Student: The target is ribosomal RNA large subunit methyltransferase H.

Target sequence: MLRIRFLWIGRTQEPYLQEGLKIYQQRLQHYAHIVTEEIKPQRRWQSLPEIIRKQIETKALRERLLPDEQSILLDEQGQQLDSVGLSRWLENFHLQSVPQITFMVGGPYGVDCEEFPQHTKRISLSPMTFSHQMVRLILLEQVYRAFTILNGEPYHHR

Starting minibinder sequence: SFKAYLQSKLDKTKTKKQIADVAENGDAEVEARRTGDLDDPKSDRLESALIEVFKAAVEKIKAQ

Modelled complex:
């Protein structure tokens, strides 16, 4: 069974997003060992300009990565995947026996992509722009959808 | 002192990236020395020094 970690900075604020995340986390546990890790932001970061905050948050994400895991960064400039494409990625990671997959979601300022390991993959789930916390829910729903495709289950249409 | 050390590093910076690097390194050092005790006086002094350096870094970025 795949081990999947979802990693981002700070708690999800909106109640409807919290409920949605809970639903898809529960559904995903049917297919994978799921962990969500929320890095607590420091109060001293709140007043920092974008360039400094982005760099500190990038370091915070990077330091949580394990040496031999497959990390994936959600990035608007990343490789664009549809639902079938994501399912193929998950299948390939399973076939490669990767010990863990970590999906990272950046904050509102994004991340310094160059600061991540060379093997970190960058993906875009949509050409549209979403709020950084809405992307958390979209990510979990899309990973769930990808598993339903792999298992031939009725959820994904067309 | 920790503040003097960081301020010296900040004074040598010439680009926004270098300024951000000093701020990031200072933040990482405070986090590495933090043991989880919020009432530790040494931790409070280190964080206060870092906050002063953060203010200086913000002003230096604005000047560029």
């Amino acid at each position: 069974m795949l081990r999947i970690r979802f990693l981002w900075i700070g708690r999800t604020q909106e109640p409807y997003l919290q409920e949605g995340l809970k639903i898809y986390q529960q559904r995903l546990q049917h297919y994978a060992h799921i962990v969500t890790e929320e890095i607590k932001p420091q109060r001293r970061w709140q007043s920092l300009p974008e360039i400094i905050r982005k760099q500190i948050e990038t370091k915070a994400l990077r330091e949580r990565l394990l040496p031999d895991e497959q990390s994936i960064l959600l990035d608007e400039q990343g490789q664009q995947l549809d639902s079938v494409g994501l399912s193929r990625w998950l299948e390939n990671f399973h076939l490669q026996s990767v010990p863990q997959i970590t999906f990272m979601v950046g904050g509102p300022y994004g991340v310094d992509c160059e600061e991540f390991p060379q093997h970190t993959k960058r993906i875009s789930l949509s050409p549209m722009t979403f709020s950084h916390q809405m992307v958390r829910l979209i990510l979990l729903e899309q990973v769930y959808r990808a598993f339903t495709i792999l298992n031939g289950e009725p959820y994904h249409h067309r | 002192s920790f503040k003097a050390y960081l301020q010296s590093k900040l004074d040598k910076t010439k680009t926004k990236k270098q300024i951000a690097d000093v701020a990031e390194n200072g933040d990482a050092e405070v986090e590495a020395r933090r043991t989880g005790d919020l009432d530790d006086p040494k931790s409070d002094r280190l964080e206060s020094a870092l906050i002063e350096v953060f203010k200086a870094a913000v002003e230096k970025i604005k000047a560029q």

Tutor: All structures and binding effects here are predictions from modelled interfaces, not measurements.

Student: Tighter or looser binding after the binder swaps Ala20Ile/Ala23Val/Glu24Val?

Tutor: Tighter, by prediction. All three sit on helix 2. Ala20 touches only target Ile52, whereas Ile20 also reaches Ile51 and Gln55. Val23 keeps alanine's contact with target Ile52. Val24 still lies against target Ile56 and Lys59, and trades glutamate's hydrogen bond to Gln55 for packing. Binder Asp21 also loses its bond to that glutamine. Covering the target's isoleucines with branched, nonpolar side chains probably outweighs those losses, though no single swap can take the credit. This becomes the baseline.

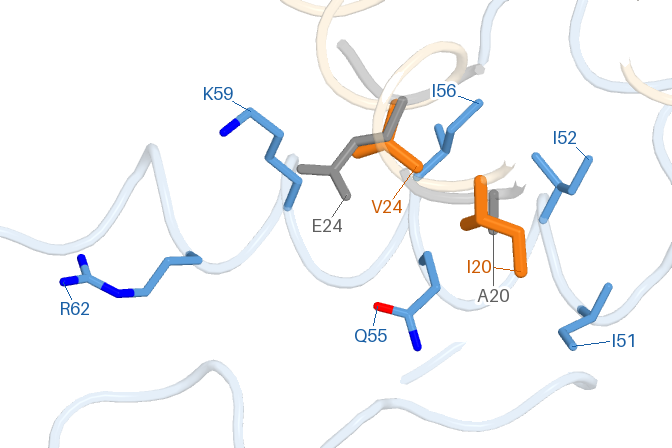
Glu24Val and Ala20Ile near target Ile51, Ile52, Gln55, Ile56 and Lys59, with old side chains gray, new ones orange and target residues blue. These views use one predicted model apiece and draw its polar contacts as dashes; some don't hold up in repeat predictions, and the text doesn't count them.

Student: Does binding rise after Lys62Leu?

Tutor: No, it is predicted to fall. Neither lysine nor leucine makes a lasting target contact from this end of helix 3, so the contacts don't explain the drop. Lys62 stays.

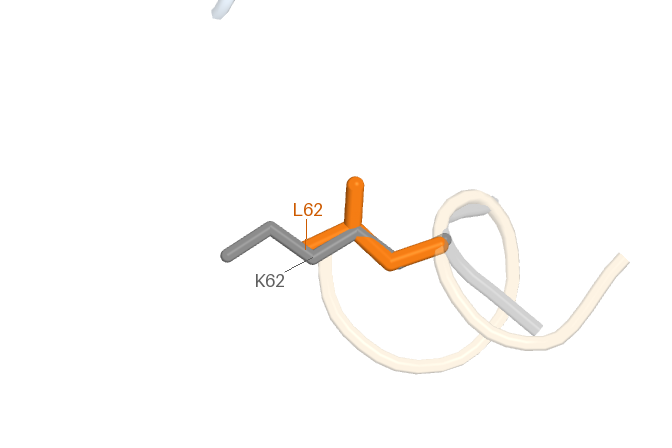
Lys62Leu, with no target residue near enough to draw.

Student: What's the binding outcome of Asp27Pro?

Tutor: A large predicted reduction. Asp27, on helix 2, forms a salt bridge with target Arg44, hydrogen-bonds to Trp45 and rests against Trp45 and Ile56. With proline, the binder has no reliable placement. Proline removes the charge and tends to disrupt helices, and either could be responsible.

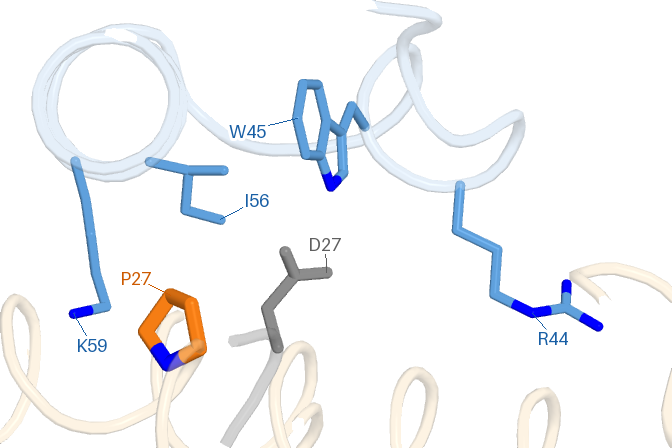
Asp27Pro beside target Arg44, Trp45, Ile56 and Lys59.

Student: Would you expect Glu31Trp/Ile61Ala to destabilise the complex?

Tutor: Yes, it is predicted to be much less stable. In the baseline, Glu31 on helix 2 touches target Gln42 and pairs with Arg44, while Ile61 on helix 3 meets target Ile52. The variant's bound arrangement is uncertain. Losing the acid, adding a bulky ring or shortening the nonpolar side chain could each contribute.

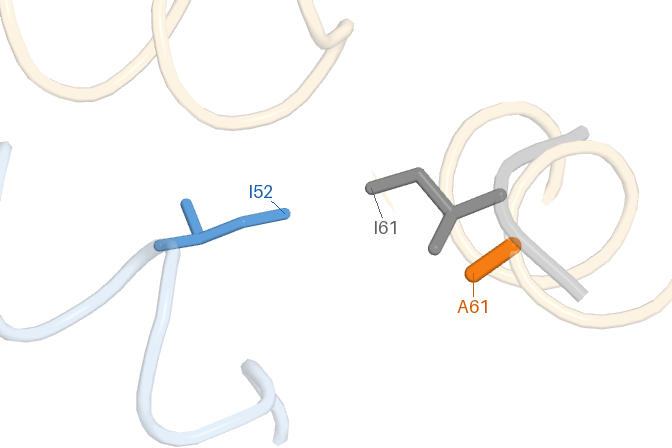
Ile61Ala near target Ile52.

Student: How does Val24Trp/Ala28Trp/Phe54Leu fare against the baseline?

Tutor: Far worse in the predictions. On helix 2, Val24 contacts target Gln55, Ile56 and Lys59, and Ala28 also touches that lysine. Phe54 on helix 3 lies against target Arg44 and Leu48. No convincing complex emerges after the swaps. Two tryptophans a turn apart may crowd the interface, but their effect can't be separated from the leucine's.

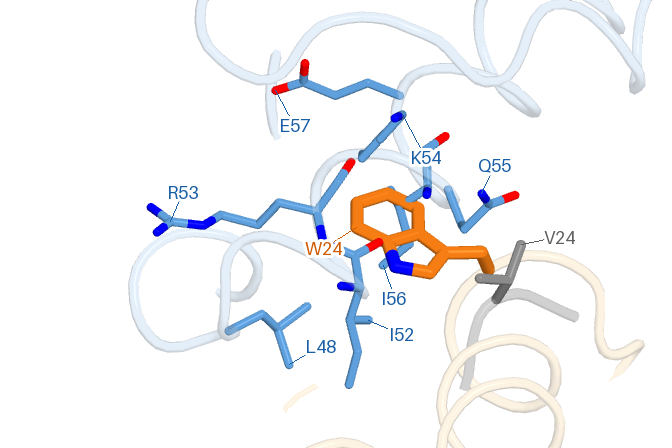
Val24Trp with target residues including Leu48, Ile52, Gln55 and Ile56.

Student: Tighter or looser after Lys16Thr?

Tutor: Much looser, as modelled. Lys16 on helix 2 has no consistent target partner in this baseline. Thr16 touches target Tyr24 and Tyr155, but with the binder docked differently, so these contacts are not additions to the existing interface. Why it moves is unclear.

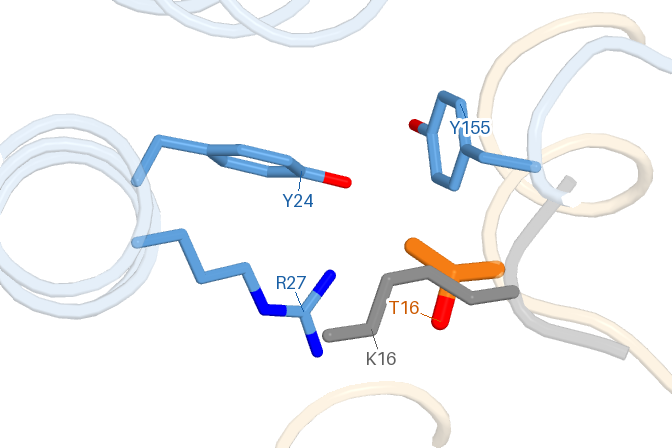
Lys16Thr with target Tyr24, Arg27 and Tyr155.

Student: Does binding rise with Glu47Asp/Phe54Tyr?

Tutor: No, predicted binding falls sharply. Both are on helix 3. Asp47 preserves the salt bridge to target Arg44, while Tyr54 keeps target Leu48 and exchanges Arg44 for Ile56. Binder Asp27 and Val30 gain contacts with that arginine, but Ala28 loses target Lys59 and Ile61 loses target Ile52. The shorter acid or the added hydroxyl may alter how the helices sit, though these mixed changes hardly explain so large a fall.

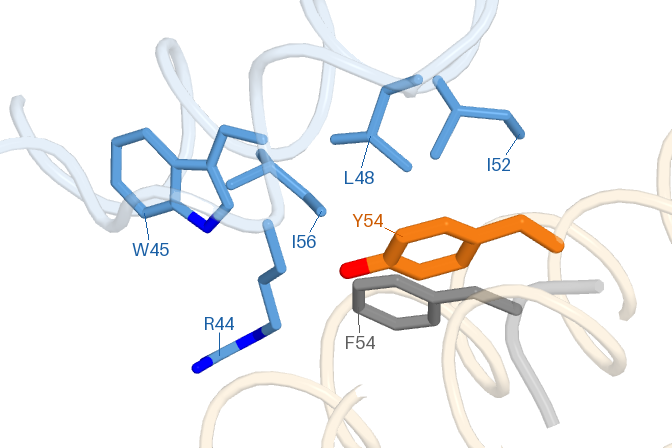
Phe54Tyr among target Arg44, Trp45, Leu48, Ile52 and Ile56.

Student: What's the outcome of Asn25His/Glu31Asp?

Tutor: A reduction in computed binding. On helix 2, Asn25 only grazes target Lys59, and His25 finds no regular partner. Asp31 retains the salt bridge to target Arg44 but lacks glutamate's contact with Gln42. Binder Asp27 gains a backbone hydrogen bond to that arginine, without rescuing the design. Shorter reach at 31 may matter, as may the histidine.

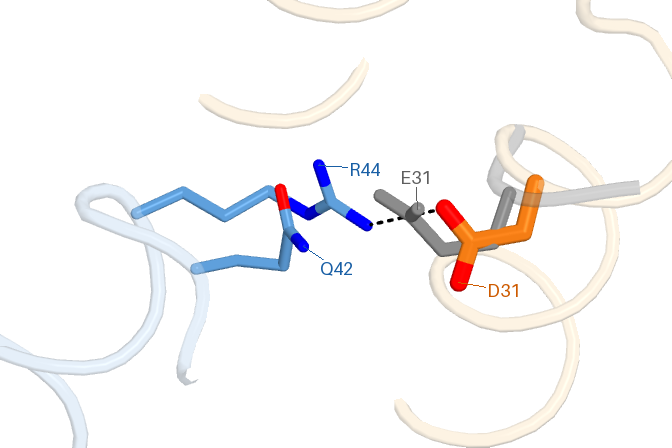
Glu31Asp beside target Gln42 and Arg44.

Student: Would you expect Asp44Leu/Phe54Val to destabilise the complex?

Tutor: No, it is predicted to be stabilised. Binder position 44, on helix 3, has no steady target contact either way. Val54 keeps target Leu48, leaves Arg44 and reaches Pro49. Target Arg44 gains a backbone hydrogen bond with binder Asp27 and packing from Val30, and binder Lys17 pairs with target Glu115. Binder Asp27, Ala28 and Leu50 stop packing against target Trp45, Lys59 and Arg44, respectively. Removing the ring may let the binder settle differently, though Leu44 could contribute too. Both swaps join the baseline.

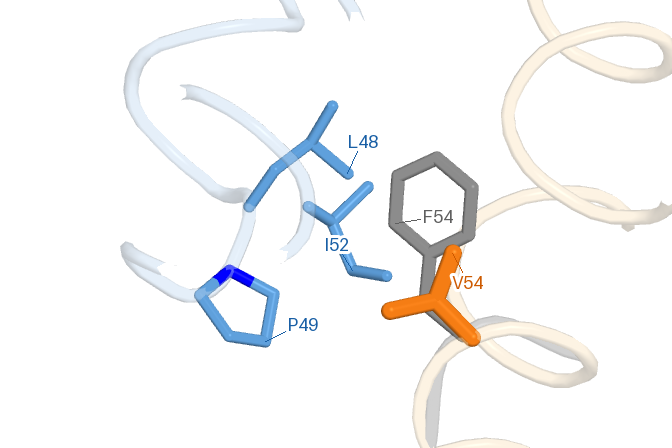
Phe54Val near target Leu48, Pro49 and Ile52.

Student: Briefly, how does Ile51Tyr/Val58Trp fare against that baseline?

Tutor: It is predicted to fare much worse. On helix 3, binder Ile51 brushes target Ser47, and Val58 rests on target Pro49. The variant can't be placed with confidence, perhaps because this face lacks room for one or both aromatic side chains.

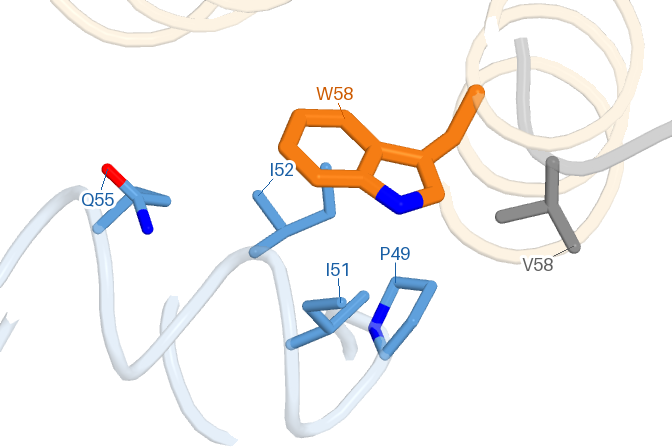
Val58Trp near target Pro49, Ile51, Ile52 and Gln55.

Student: Tighter or looser after Lys12Glu/Lys16Pro/Leu38Asp?

Tutor: Far looser, by prediction. Lys12 on helix 1 has no lasting target contact, Lys16 now skims target Ile51, and Leu38 in the loop lightly touches target Arg43. The variant has no dependable docking. With so little direct contact at stake, I suspect an effect on the binder's shape or charge, since the swaps put proline in a helix and make the chain more negative.

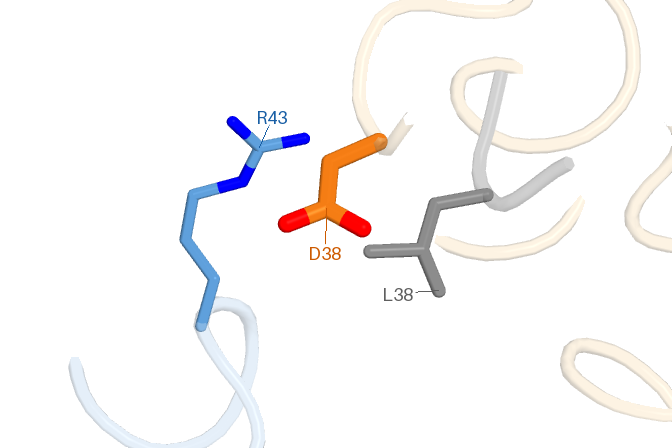
Leu38Asp beside target Arg43.

Student: Does binding rise with Lys16Leu alone?

Tutor: No, it falls steeply in the predictions. Leucine might seem a good neighbour for target Ile51, yet no trustworthy complex results. Lysine's faint contact there doesn't explain this sensitivity, but Lys16 stays.

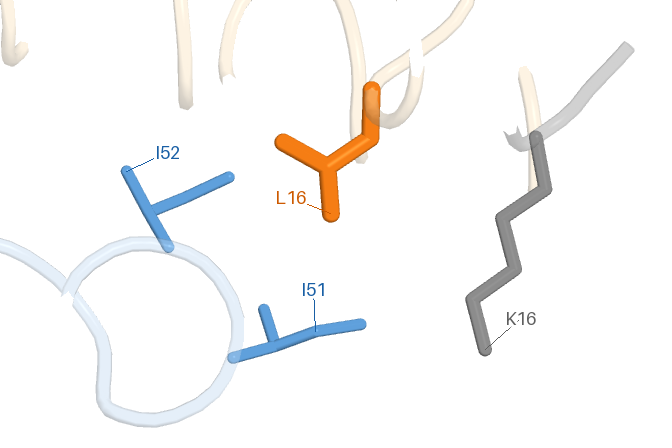
Lys16Leu near target Ile51 and Ile52.

Student: What's the binding outcome of Ile20Trp/Asp27Ala?

Tutor: A large computed reduction. Ile20 lies against target Ile51 and Gln55, while Asp27 bonds to target Arg44 and Trp45 and touches Ile56. The variant's position on the target is unresolved. Alanine cannot replace the acid's side-chain bonds, and tryptophan may be too bulky, so either swap could be responsible.

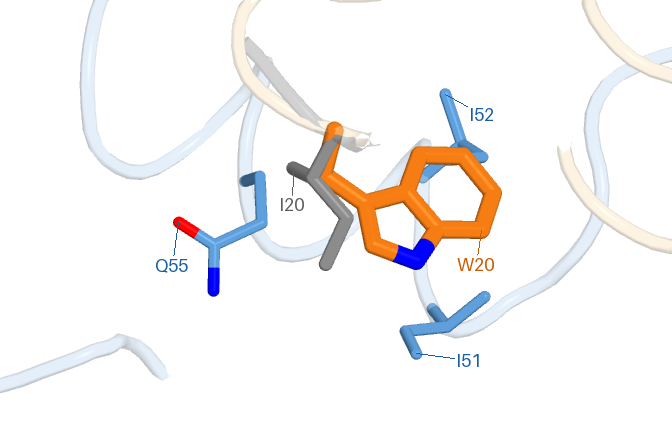
Ile20Trp with target Ile51, Ile52 and Gln55.

Student: Would you expect Asp27Glu/Val30Tyr/Glu31Phe to destabilise the complex?

Tutor: Yes, strong destabilisation is predicted. Glu27 still pairs with target Arg44 but lacks aspartate's hydrogen bonds to Arg44 and Trp45. Tyr30 loses valine's contact with that arginine, and Phe31 touches it without a salt bridge. The binder shifts: Lys16 pairs with target Asp112, while Lys17 leaves target Glu115. Keeping one salt bridge to the arginine from helix 2 seems insufficient when the surrounding fit changes.

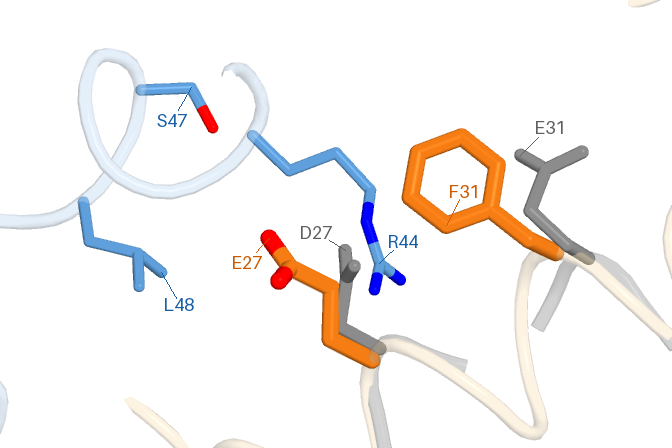
Asp27Glu and Glu31Phe near target Arg44, Ser47 and Leu48.

Student: How does Asp39Tyr fare against the baseline?

Tutor: Far worse, as modelled. Asp39 in the binder's loop forms a salt bridge with target Arg43, which tyrosine only grazes. As a lone swap, this suggests that the charge pair matters and a neutral ring is a poor substitute.

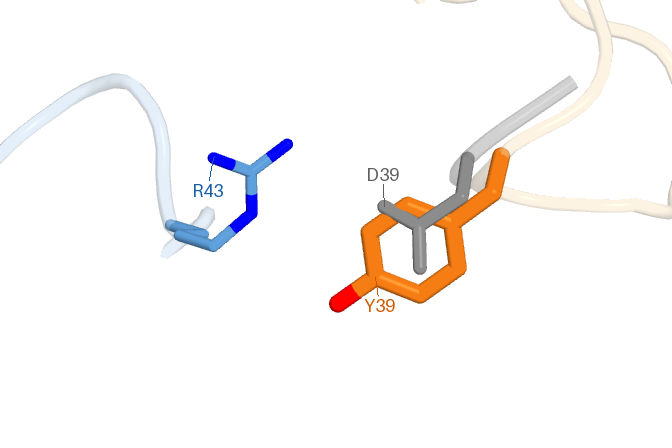
Asp39Tyr beside target Arg43.

Student: Tighter or looser after Val54Ala?

Tutor: Tighter, by prediction. Ala54 keeps target Pro49 and gives up Leu48, which binder Leu50 now touches. Binder Ile51 settles against target Ser47, and Ile20 regains target Ile52. Binder Glu31 loses its packing against target Gln42 and Arg44 but keeps its salt bridge. The smaller side chain probably lets its neighbours approach the target. Ala54 is kept.

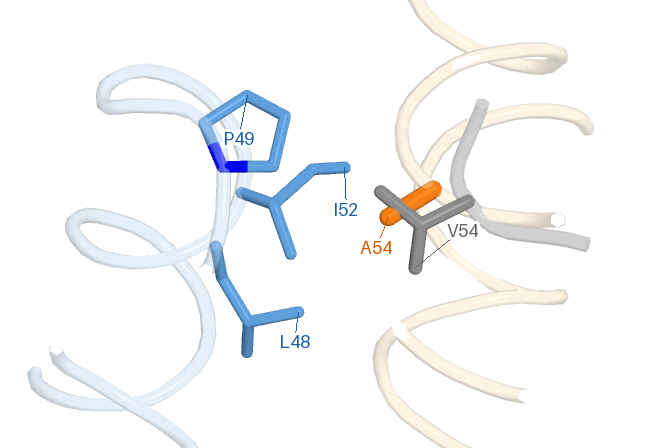
Val54Ala near target Leu48, Pro49 and Ile52.

Student: Which design ranks highest overall?

Tutor: The one carrying Ala20Ile/Ala23Val/Glu24Val/Asp44Leu/Phe54Ala, which is predicted to bind far better than the start, with a confidently modelled interface.

Final sequence: SFKAYLQSKLDKTKTKKQIIDVVVNGDAEVEARRTGDLDDPKSLRLESALIEVAKAAVEKIKAQ

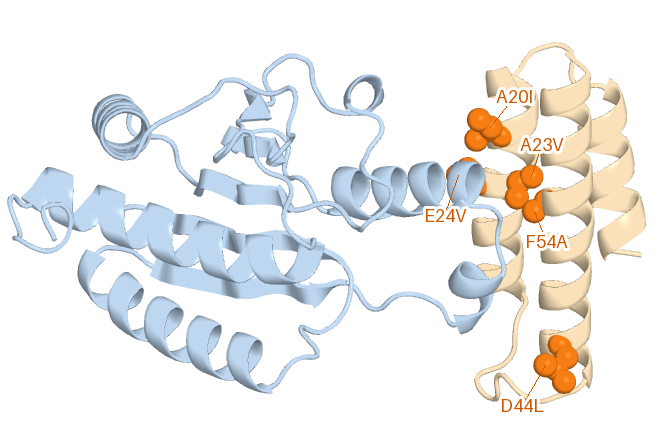
The whole final complex, with the target pale blue, the binder pale orange and side chains that differ from the start as orange spheres.

Student: What does this target want from a binder?

Tutor: The predictions favor medium-sized, branched nonpolar side chains at binder positions 20, 23 and 24, covering target Ile51, Ile52, Gln55 and Ile56. On helix 3, they favor a small residue at 54, with Ala54 and Val58 against target Pro49, Leu50 against target Leu48, and Ile51 against target Ser47.

They also favor acids facing the target's arginines: binder Asp27 and Glu31 for Arg44, and binder Asp39 and Glu47 for Arg43. Asp27 additionally hydrogen-bonds to target Trp45, Val30 lies against target Arg44, and Lys17 pairs with target Glu115.

They disfavor replacing binder Asp27 with proline or Asp39 with tyrosine, as well as the swaps tried at Lys16 and Lys62, despite those lysines' scant contacts. Every design that introduces a large aromatic at the interface is predicted to bind far worse, although most carry several swaps, so the blame can't be assigned position by position.